The target is bacterial 1-deoxy-D-xylulose-5-phosphate synthase, an enzyme of isoprenoid precursor synthesis.

Target sequence: MRKTCLDTVYELAKKNKRILFIGSDLGPGVLDNFKKKFPNRFLMEGVAEQAIIGMAAGLAMQKFRPYVNTIATFITRRAFEQVVIDLCLHNLPVTLIGNGGGMVYAPLGPTHQAIEDISIMRTLPNLTILAPCDANDMKSLVLQTPKVKGPIYIRIARGGEDIITSKKKSKIGKGLILKKQTKFNFLTTGITAQIALSASNIIKKKYGINVGVIHFSTIKPLDKILLKKVVLNSKKIMTVEENVLEGGFGSSILEFSSKLRVKKNNIDIFGLNNKFLKKYGTQEELLNDNNLTGEYLSKKMYKLILHD

The starting design is a 72-residue minibinder that meets it with two helices.

Starting sequence: MEEEIRAATRDFRSRVRSLADYFENQVRRLERQGDTPENREGIRIALGAFLHAVRLEIDRLRSELEAAERSS

The predicted pose of the binder on its target:
């Protein structure tokens, strides 16, 4: 996912002189071509994220489209004030690439684990929030970022993930049906789309029940047309996210549902508890420890189906 | 009130200093790469970014000072 994101930004920059990159010179090869080809359009990441965001805003005011690549916790925690005021208030076309969303940086601990980035950033006016589920989803969305009027936050959660989306199918602001919707549906964002597909397959195999899987790579703005259809036609919905529940993806779904003029209590939200992760380990180990698995979600969804 | 003004001024100075340091580091990096039209354009782009970023900091300071006057 990360390599595809950066390669796609490079491809955009070859076709659009207004695209600039702000980032670290970390690791050979990924950005070497960008620096070599466009030295006037590459800025080195500094030590102060506040200054990086301020400079990105200044570039955007010169009619450029900067892409800022750094760690998700540094953007969403260290530079939050600058994101609010410099980018969102002024509605500037800066794309923030947040590396290590969710538990990707689990070995580095809570200073690098961004389990609340979605909750924090979702509060900001004018901000588009993307959480792709695979490399095809990422490429399609990044190619569309130049058409977005205001600031964008992209959560990069994982590399080396399976491909579960078709090329060129993802669209900013639109949900993607990965498994045909039924009366019982998973609504997912980011890598949890892959976990929900696994859970849906398990439920089918064990119980003969078809459970839909609908992916929302765009958390803000939500695809309200698709979401309204899904909420009204479902008996049970489970939202799934690699984020704390408070203010997260599931919260946004509940907020939307509350505005529908129907009395339904059919949405259950699932994600991370509002706790610091005490255990160092791999992302997969922490996903298991927090029950973000196909097996656990299959059992939990089946219980919800029976409880109807 | 006076303490709010001192805090806002200190924060402004700190943020502008960080912007200036960032800009100066970009200029030095581009100069080390050689005196080329591309590197001179890169310096001009960085200067424009710095000047606009400082203007945003001035606007932020003005807003903070106005808020300090309104909060009794």
């Amino acid at each position: 996912m990360r390599k595809t994101c950066l390669d796609t930004v490079y491809e955009l920059a070859k076709k659009n002189k207004r695209i600039l990159f702000i980032g670290s010179d970390l690791g050979p090869g990924v950005l070497d071509n960008f620096k070599k080809k466009f030295p006037n359009r590459f800025l080195m990441e500094g030590v102060a994220e506040q200054a990086i965001i301020g400079m990105a805003a200044g570039l955007a005011m010169q009619k450029f489209r900067p892409y800022v690549n750094t760690i998700a916790t540094f953007i969403t925690r260290r530079a939050f004030e600058q994101v609010v005021i410099d980018l969102c208030l002024h509605n500037l076309p800066v794309t923030l690439i947040g590396n290590g969303g969710g538990m990707v940086y689990a070995p580095l601990g809570p200073t690098h684990q961004a389990i609340e980035d979605i909750s924090i950033m979702r509060t900001l006016p004018n901000l588009t929030i993307l959480a792709p589920c695979d490399a095809n989803d990422m490429k399609s969305l990044v190619l569309q970022t130049p058409k977005v009027k205001g600031p964008i936050y992209i959560r990069i959660a994982r590399g080396g993930e399976d491909i579960i989306t078709s090329k060129k199918k993802s669209k900013i602001g639109k949900g993607l049906i990965l498994k045909k919707q039924t009366k019982f549906n998973f609504l997912t964002t980011g890598i949890t789309a892959q976990i929900a597909l696994s859970a849906s397959n398990i439920i089918k195999k064990k119980y003969g029940i078809n459970v839909g899987v609908i992916h929302f790579s765009t958390i803000k703005p939500l695809d309200k047309i698709l979401l309204k259809k899904v909420v009204l036609n479902s008996k049970k919905i489970m939202t799934v996210e690699e984020n704390v529940l408070e203010g997260g993806f599931g919260s946004s779904i509940l907020e939307f549902s509350s505005k529908l003029r129907v009395k339904k209590n059919n949405i259950d939200i699932f994600g991370l508890n509002n706790k610091f992760l005490k255990k160092y380990g791999t992302q997969e180990e922490l996903l298991n420890d927090n029950n973000l698995t196909g097996e656990y979600l299959s059992k939990k969804m089946y219980k919800l189906i029976l409880h109807d | 009130m006076e303490e709010e003004i001192r805090a806002a001024t200190r924060d402004f100075r700190s943020r502008v200093r960080s912007l200036a340091d960032y800009f100066e580091n970009q200029v030095r990096r581009l100069e080390r790469q050689g005196d080329t039209p591309e590197n001179r354009e890169g310096i001009r782009i960085a200067l424009g970014a710095f000047l606009h970023a400082v203007r945003l900091e001035i606007d932020r300071l003005r807003s903070e000072l106005e808020a300090a006057e309104r909060s009794s």

The site centres on a largely nonpolar target helix carrying A51, I52, G54, M55, G58, L59 and M61. To one side lies the strand from F42 to M44, and to the other a helix bearing the acidic E81 and D86. All structures and binding outcomes here come from computational prediction, and none has been measured experimentally. Each mutant is compared with the parent sequence, meaning the best design so far, and changes always refer to binder residues.

Problem: What does R29->M/A49->L do to the starting design?

Solution: The pair is predicted to be strongly deleterious, and the model can no longer place the binder reliably. In the parent, R29 on the first helix hydrogen-bonds to the backbone of target F42, while A49 on the second sits against target M55, G58 and L59. Methionine cannot make that bond and leucine may be too bulky, but neither change can be singled out.

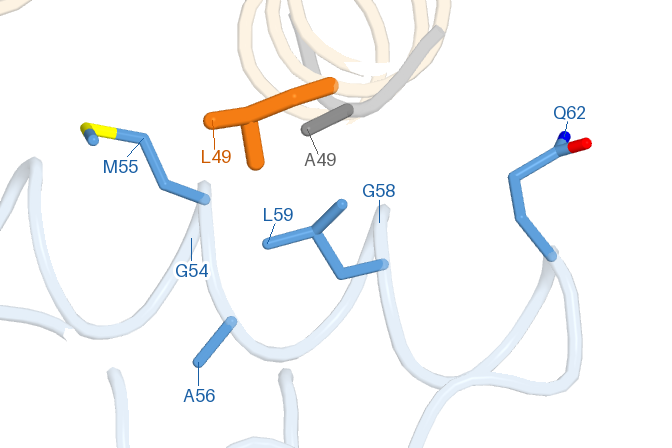
A49->L near target M55, G58 and L59, with the old side chain gray, the new one orange and target residues blue. Here and below, any dashes link polar atoms that lie close in one sampled model; some don't hold up in repeat predictions, and the text doesn't count them.

Problem: How does A53->Y fare?

Solution: It is expected to hurt badly, leaving the binding mode uncertain. Binder A53 rests on target G54. A methyl group lets the helices approach closely over this glycine, where an aromatic ring probably has no room.

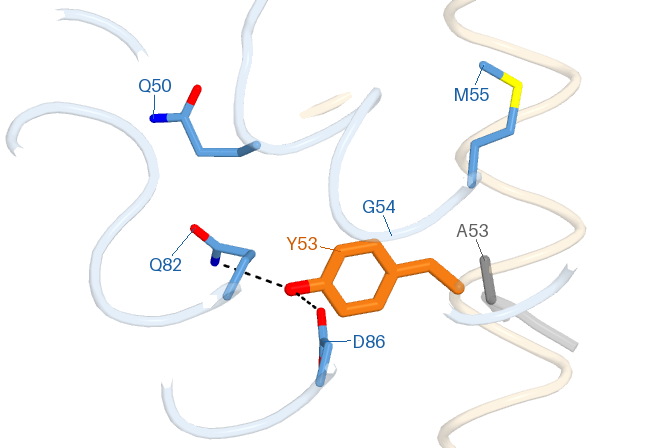
A53->Y beside target G54, M55, Q82 and D86.

Problem: What is the effect of A46->I/L56->E?

Solution: This mutant is predicted to be deleterious. Binder position 46 stays marginal, brushing target M55 and now L43. Binder L56 lies against target M61, D86 and H90, whereas glutamate hydrogen-bonds to H90 but brings a negative charge near D86. Elsewhere, contacts form with target N40 and loosen at G54 and M55. Charge repulsion is a plausible cost, though this pair does not isolate it.

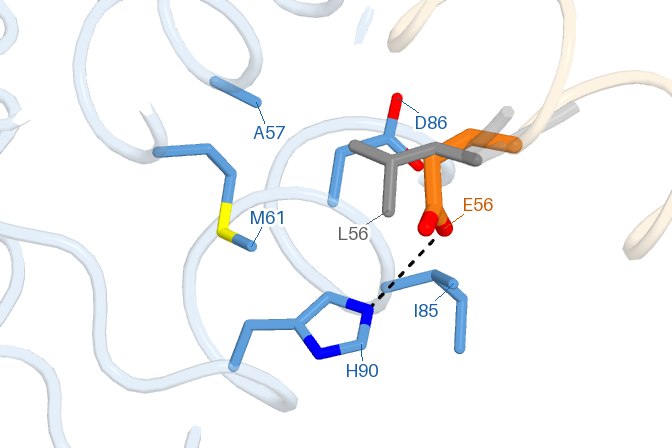
L56->E among target M61, I85, D86 and H90.

Problem: What happens with R60->I?

Solution: The change is expected to hurt severely, and no dependable arrangement of the complex emerges. Binder R60 forms salt bridges with target E81 and D86 and leans on I85. Isoleucine keeps some nonpolar surface but has neither the reach nor the charge, which likely leaves the acids without a partner.

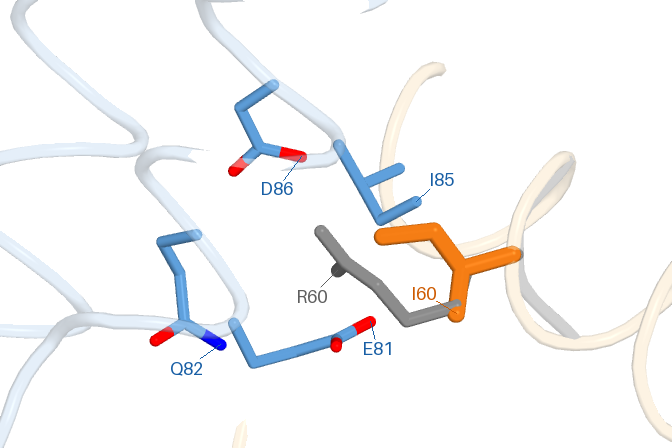
R60->I, overlaid on the parent's pose, near target E81, I85 and D86.

Problem: How does S18->V compare with the parent sequence?

Solution: It is predicted to be neutral, so the parent stays. On the binder's first helix, serine only grazes target A51, and valine grazes A48 as well, while binder L19 loses its contact with target G54. The position seems too peripheral for a little extra nonpolar surface to matter.

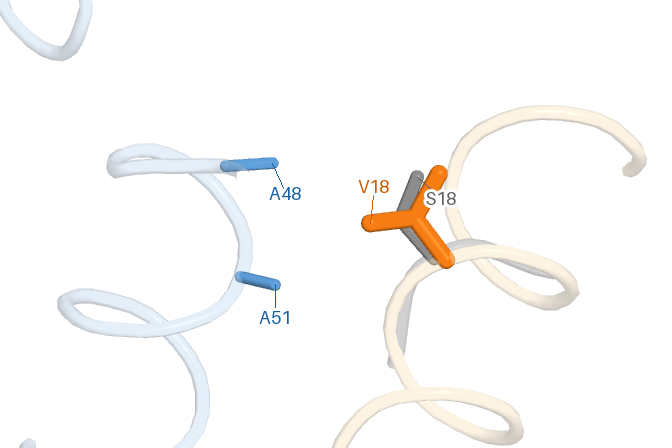
S18->V next to target A48 and A51.

Problem: What follows from Y22->R?

Solution: The prediction is strongly deleterious, with the binder's position left in doubt. Binder Y22 lays its ring against target I52 and M55 and hydrogen-bonds to the backbone of M44. Arginine can donate hydrogen bonds, but its flexible, charged side chain is probably a poor fit for this nonpolar surface.

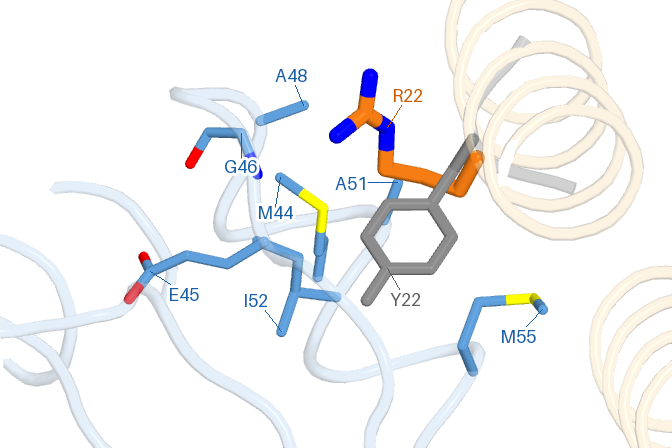
Y22->R with target M44, I52 and M55.

Problem: And what about Y22->W?

Solution: This change is also expected to hurt greatly, again without a trustworthy model of the complex. Tryptophan is aromatic, but it is larger and lacks the hydroxyl. Together, the two mutants suggest that the site needs tyrosine's particular shape, which covers target I52 and M55 while reaching the M44 backbone.

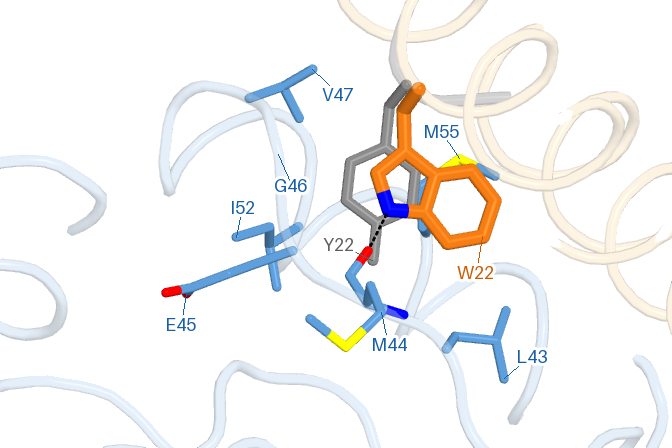
Y22->W with target L43, M44, I52 and M55.

Problem: How does R60->E affect predicted binding?

Solution: It is predicted to be highly deleterious, and the binder finds no convincing placement. The arginine that pairs with target E81 and D86 becomes an acid that should repel them. Since uncharged isoleucine also fares badly, losing the salt bridges may be damaging enough without any repulsion.

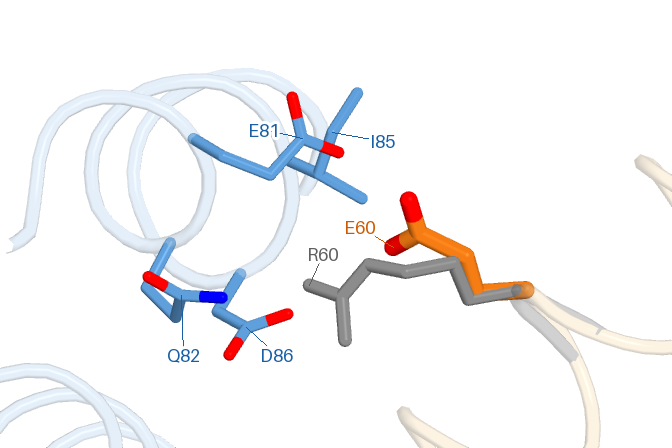
R60->E, superimposed on the parent's pose, near target E81 and D86.

Problem: What comes of E38->F/I45->M?

Solution: Together they are expected to hurt a great deal, and the docking becomes unreliable. Both sit on the binder's second helix. E38 only skims target P39 and N40, while I45 contacts target F64 and hydrogen-bonds through its backbone to Q62. Methionine keeps that backbone but may fit F64 less well, although the phenylalanine at binder position 38 could equally be responsible.

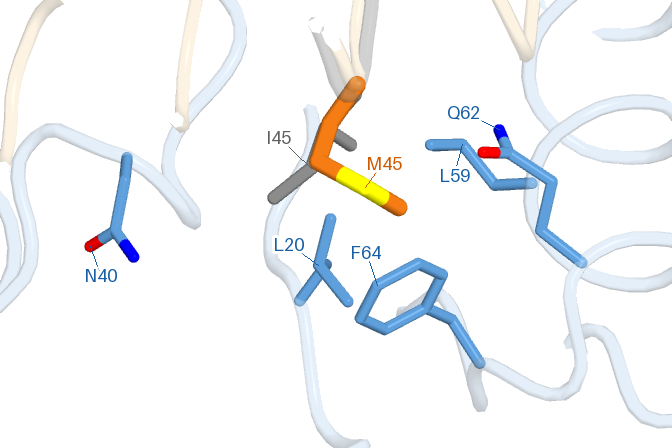
I45->M, laid onto the parent's pose, near target L59, Q62 and F64.

Problem: What does H52->N do?

Solution: It is predicted to be beneficial, and this mutant becomes the parent sequence. Binder H52 lies against target G58 and M61. Asparagine keeps these contacts and adds a hydrogen bond to the G58 backbone, and binder I45 now touches target N40. The short amide seems well placed to use the backbone that a glycine leaves accessible.

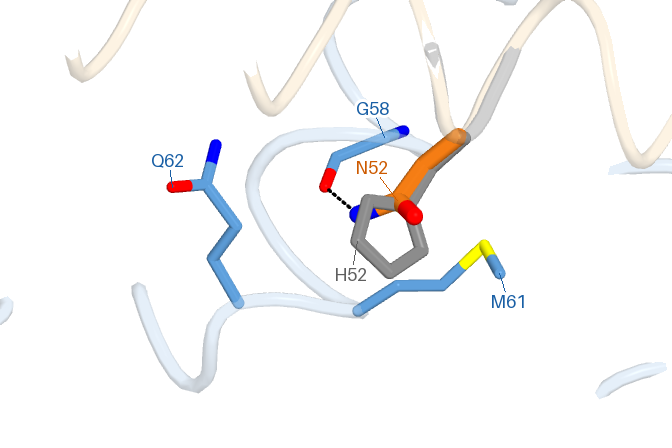
H52->N beside target G58, M61 and Q62.

Problem: How does N52->Y compare with this parent?

Solution: The change is predicted to be neutral, and N52 is kept. Tyrosine gives up the hydrogen bond to target G58 but lies across G58, M61 and Q62. Broader packing may offset the lost bond, so this position appears to have room for more than one kind of side chain.

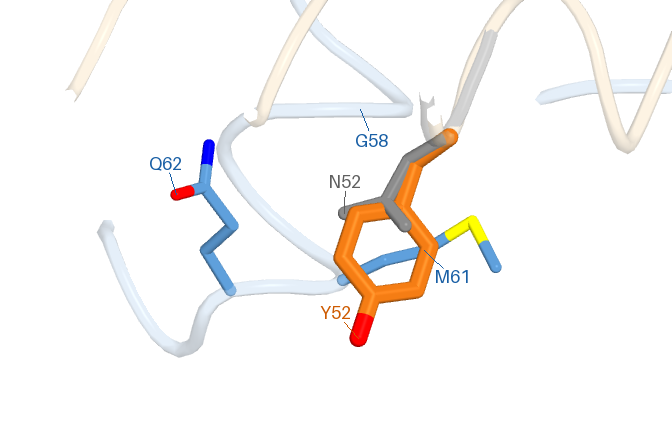
N52->Y against target G58, M61 and Q62.

Problem: What is the outcome of S18->D/R29->F?

Solution: The pair is expected to help, and both changes join N52 in the parent sequence. Binder D18 settles against target A48, where serine only grazed A51. Binder R29 touches target M44 and bonds to the F42 backbone, whereas phenylalanine packs against both residues. Binder Q26 now bonds to that backbone instead, and Y22 gains contact with target A51. The strand plausibly gains nonpolar cover while keeping a polar partner, but the credit cannot be divided between the changes.

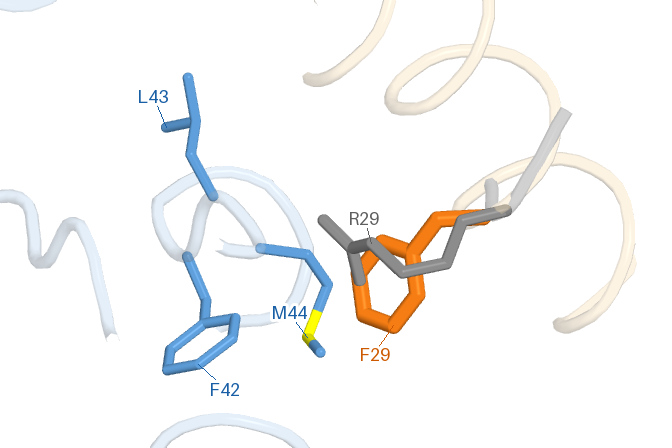
R29->F beside target F42, L43 and M44.

Problem: What does R55->M do?

Solution: It is expected to hurt. Binder position 55, on the second helix, makes only glancing contact with target M61 as either arginine or methionine, so the contacts do not explain the result.

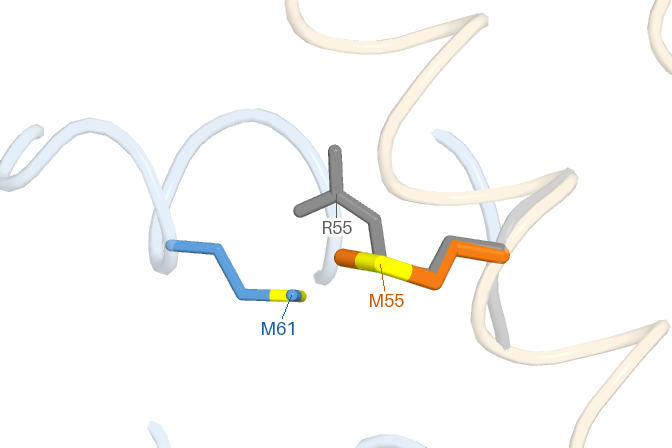
R55->M near target M61.

Problem: How does D18->Y/L30->A fare?

Solution: A strongly deleterious effect is predicted. Binder Y18 contacts target A48 just as aspartate does, but shortening L30 removes its contact with target P39. Nearby, binder Q26 and F29 both lose hold of target F42, though Y22 gains packing against M44. This end of the first helix seems to loosen from the strand, and either change could contribute.

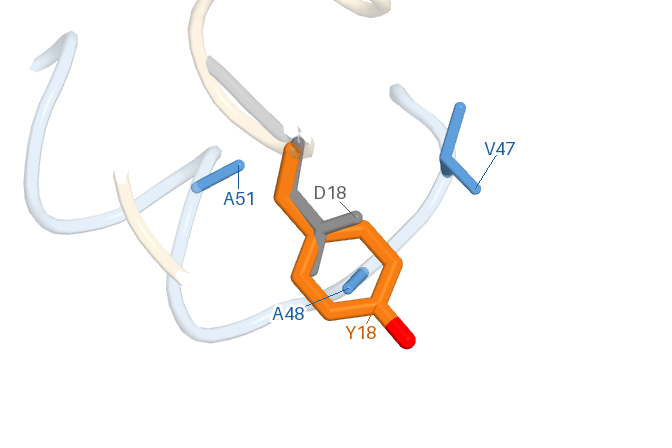
D18->Y near target V47, A48 and A51.

Problem: What does L56->E do on its own in the current parent?

Solution: It is expected to hurt substantially. Glutamate still touches target M61 and hydrogen-bonds to H90, but leucine's packing against D86 and H90 is gone, as is the contact of binder Y22 with target A51. As in the earlier pair, the hydrogen bond apparently cannot repay putting an acid in place of a nonpolar side chain near target D86.

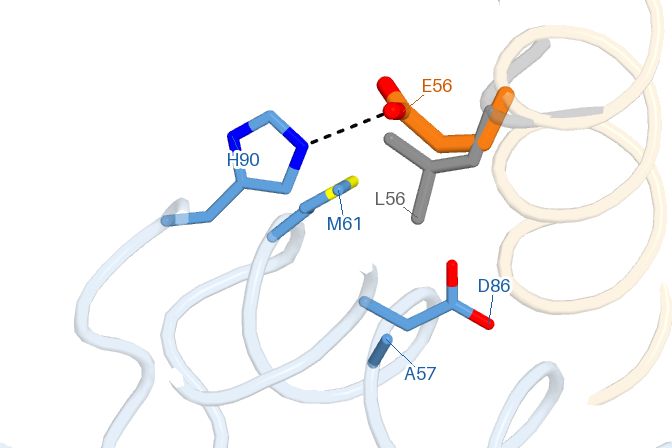
L56->E among target A57, M61, D86 and H90.

Problem: What is the effect of E41->L?

Solution: It is predicted to be markedly deleterious. In this parent, binder E41 on the second helix only brushes target N40, and leucine does the same. The contacts offer no explanation for so large an effect.

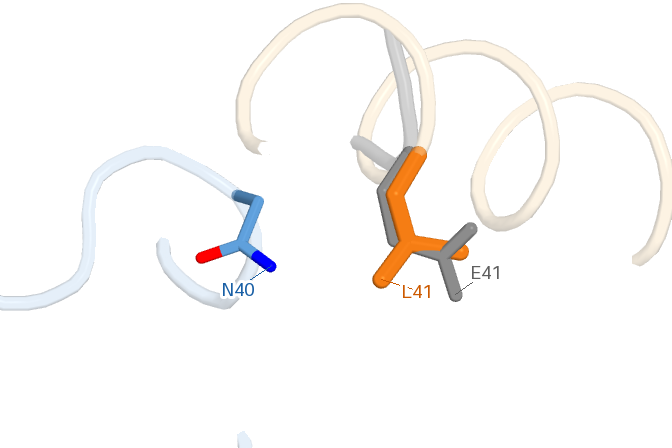
E41->L next to target N40.

The best design overall carries S18->D/R29->F/H52->N. It is predicted to bind far better than the starting design, and its interface is modelled with confidence.

Final sequence: MEEEIRAATRDFRSRVRDLADYFENQVRFLERQGDTPENREGIRIALGAFLNAVRLEIDRLRSELEAAERSS

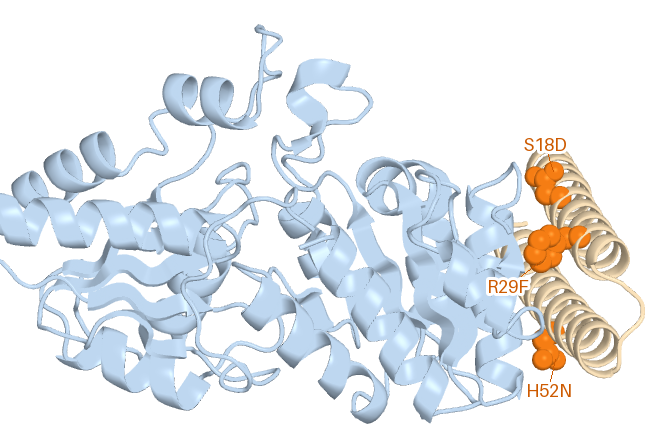
The final complex, with the target pale blue, the binder pale orange and side chains that differ from the start as orange spheres.

For this target, the predictions favor a close nonpolar fit over the central helix, flanked by specific polar contacts. Binder L19, A49, F50 and A53 cover the surface around target G54, M55 and G58, with a small side chain favored at 53 and possibly at 49. Binder position 22 wants tyrosine, joining target I52 and M55 to the M44 backbone, and position 52 takes asparagine or tyrosine over target G58 and M61.

Along the target strand, the favored design has binder Q26 bonding to the backbone and F29 packing on target F42 and M44, with L30 against target P39. D18 accompanies F29, though its own contribution is unresolved. At the acidic end, the predictions favor leucine at binder position 56 and arginine at 60, paired with target E81 and D86.

They argue against bulk over target G54, arginine or tryptophan in place of binder Y22, and glutamate at binder 56 or 60. They also discourage swapping binder E41 or R55 for nonpolar residues, even though both make so little contact with the target.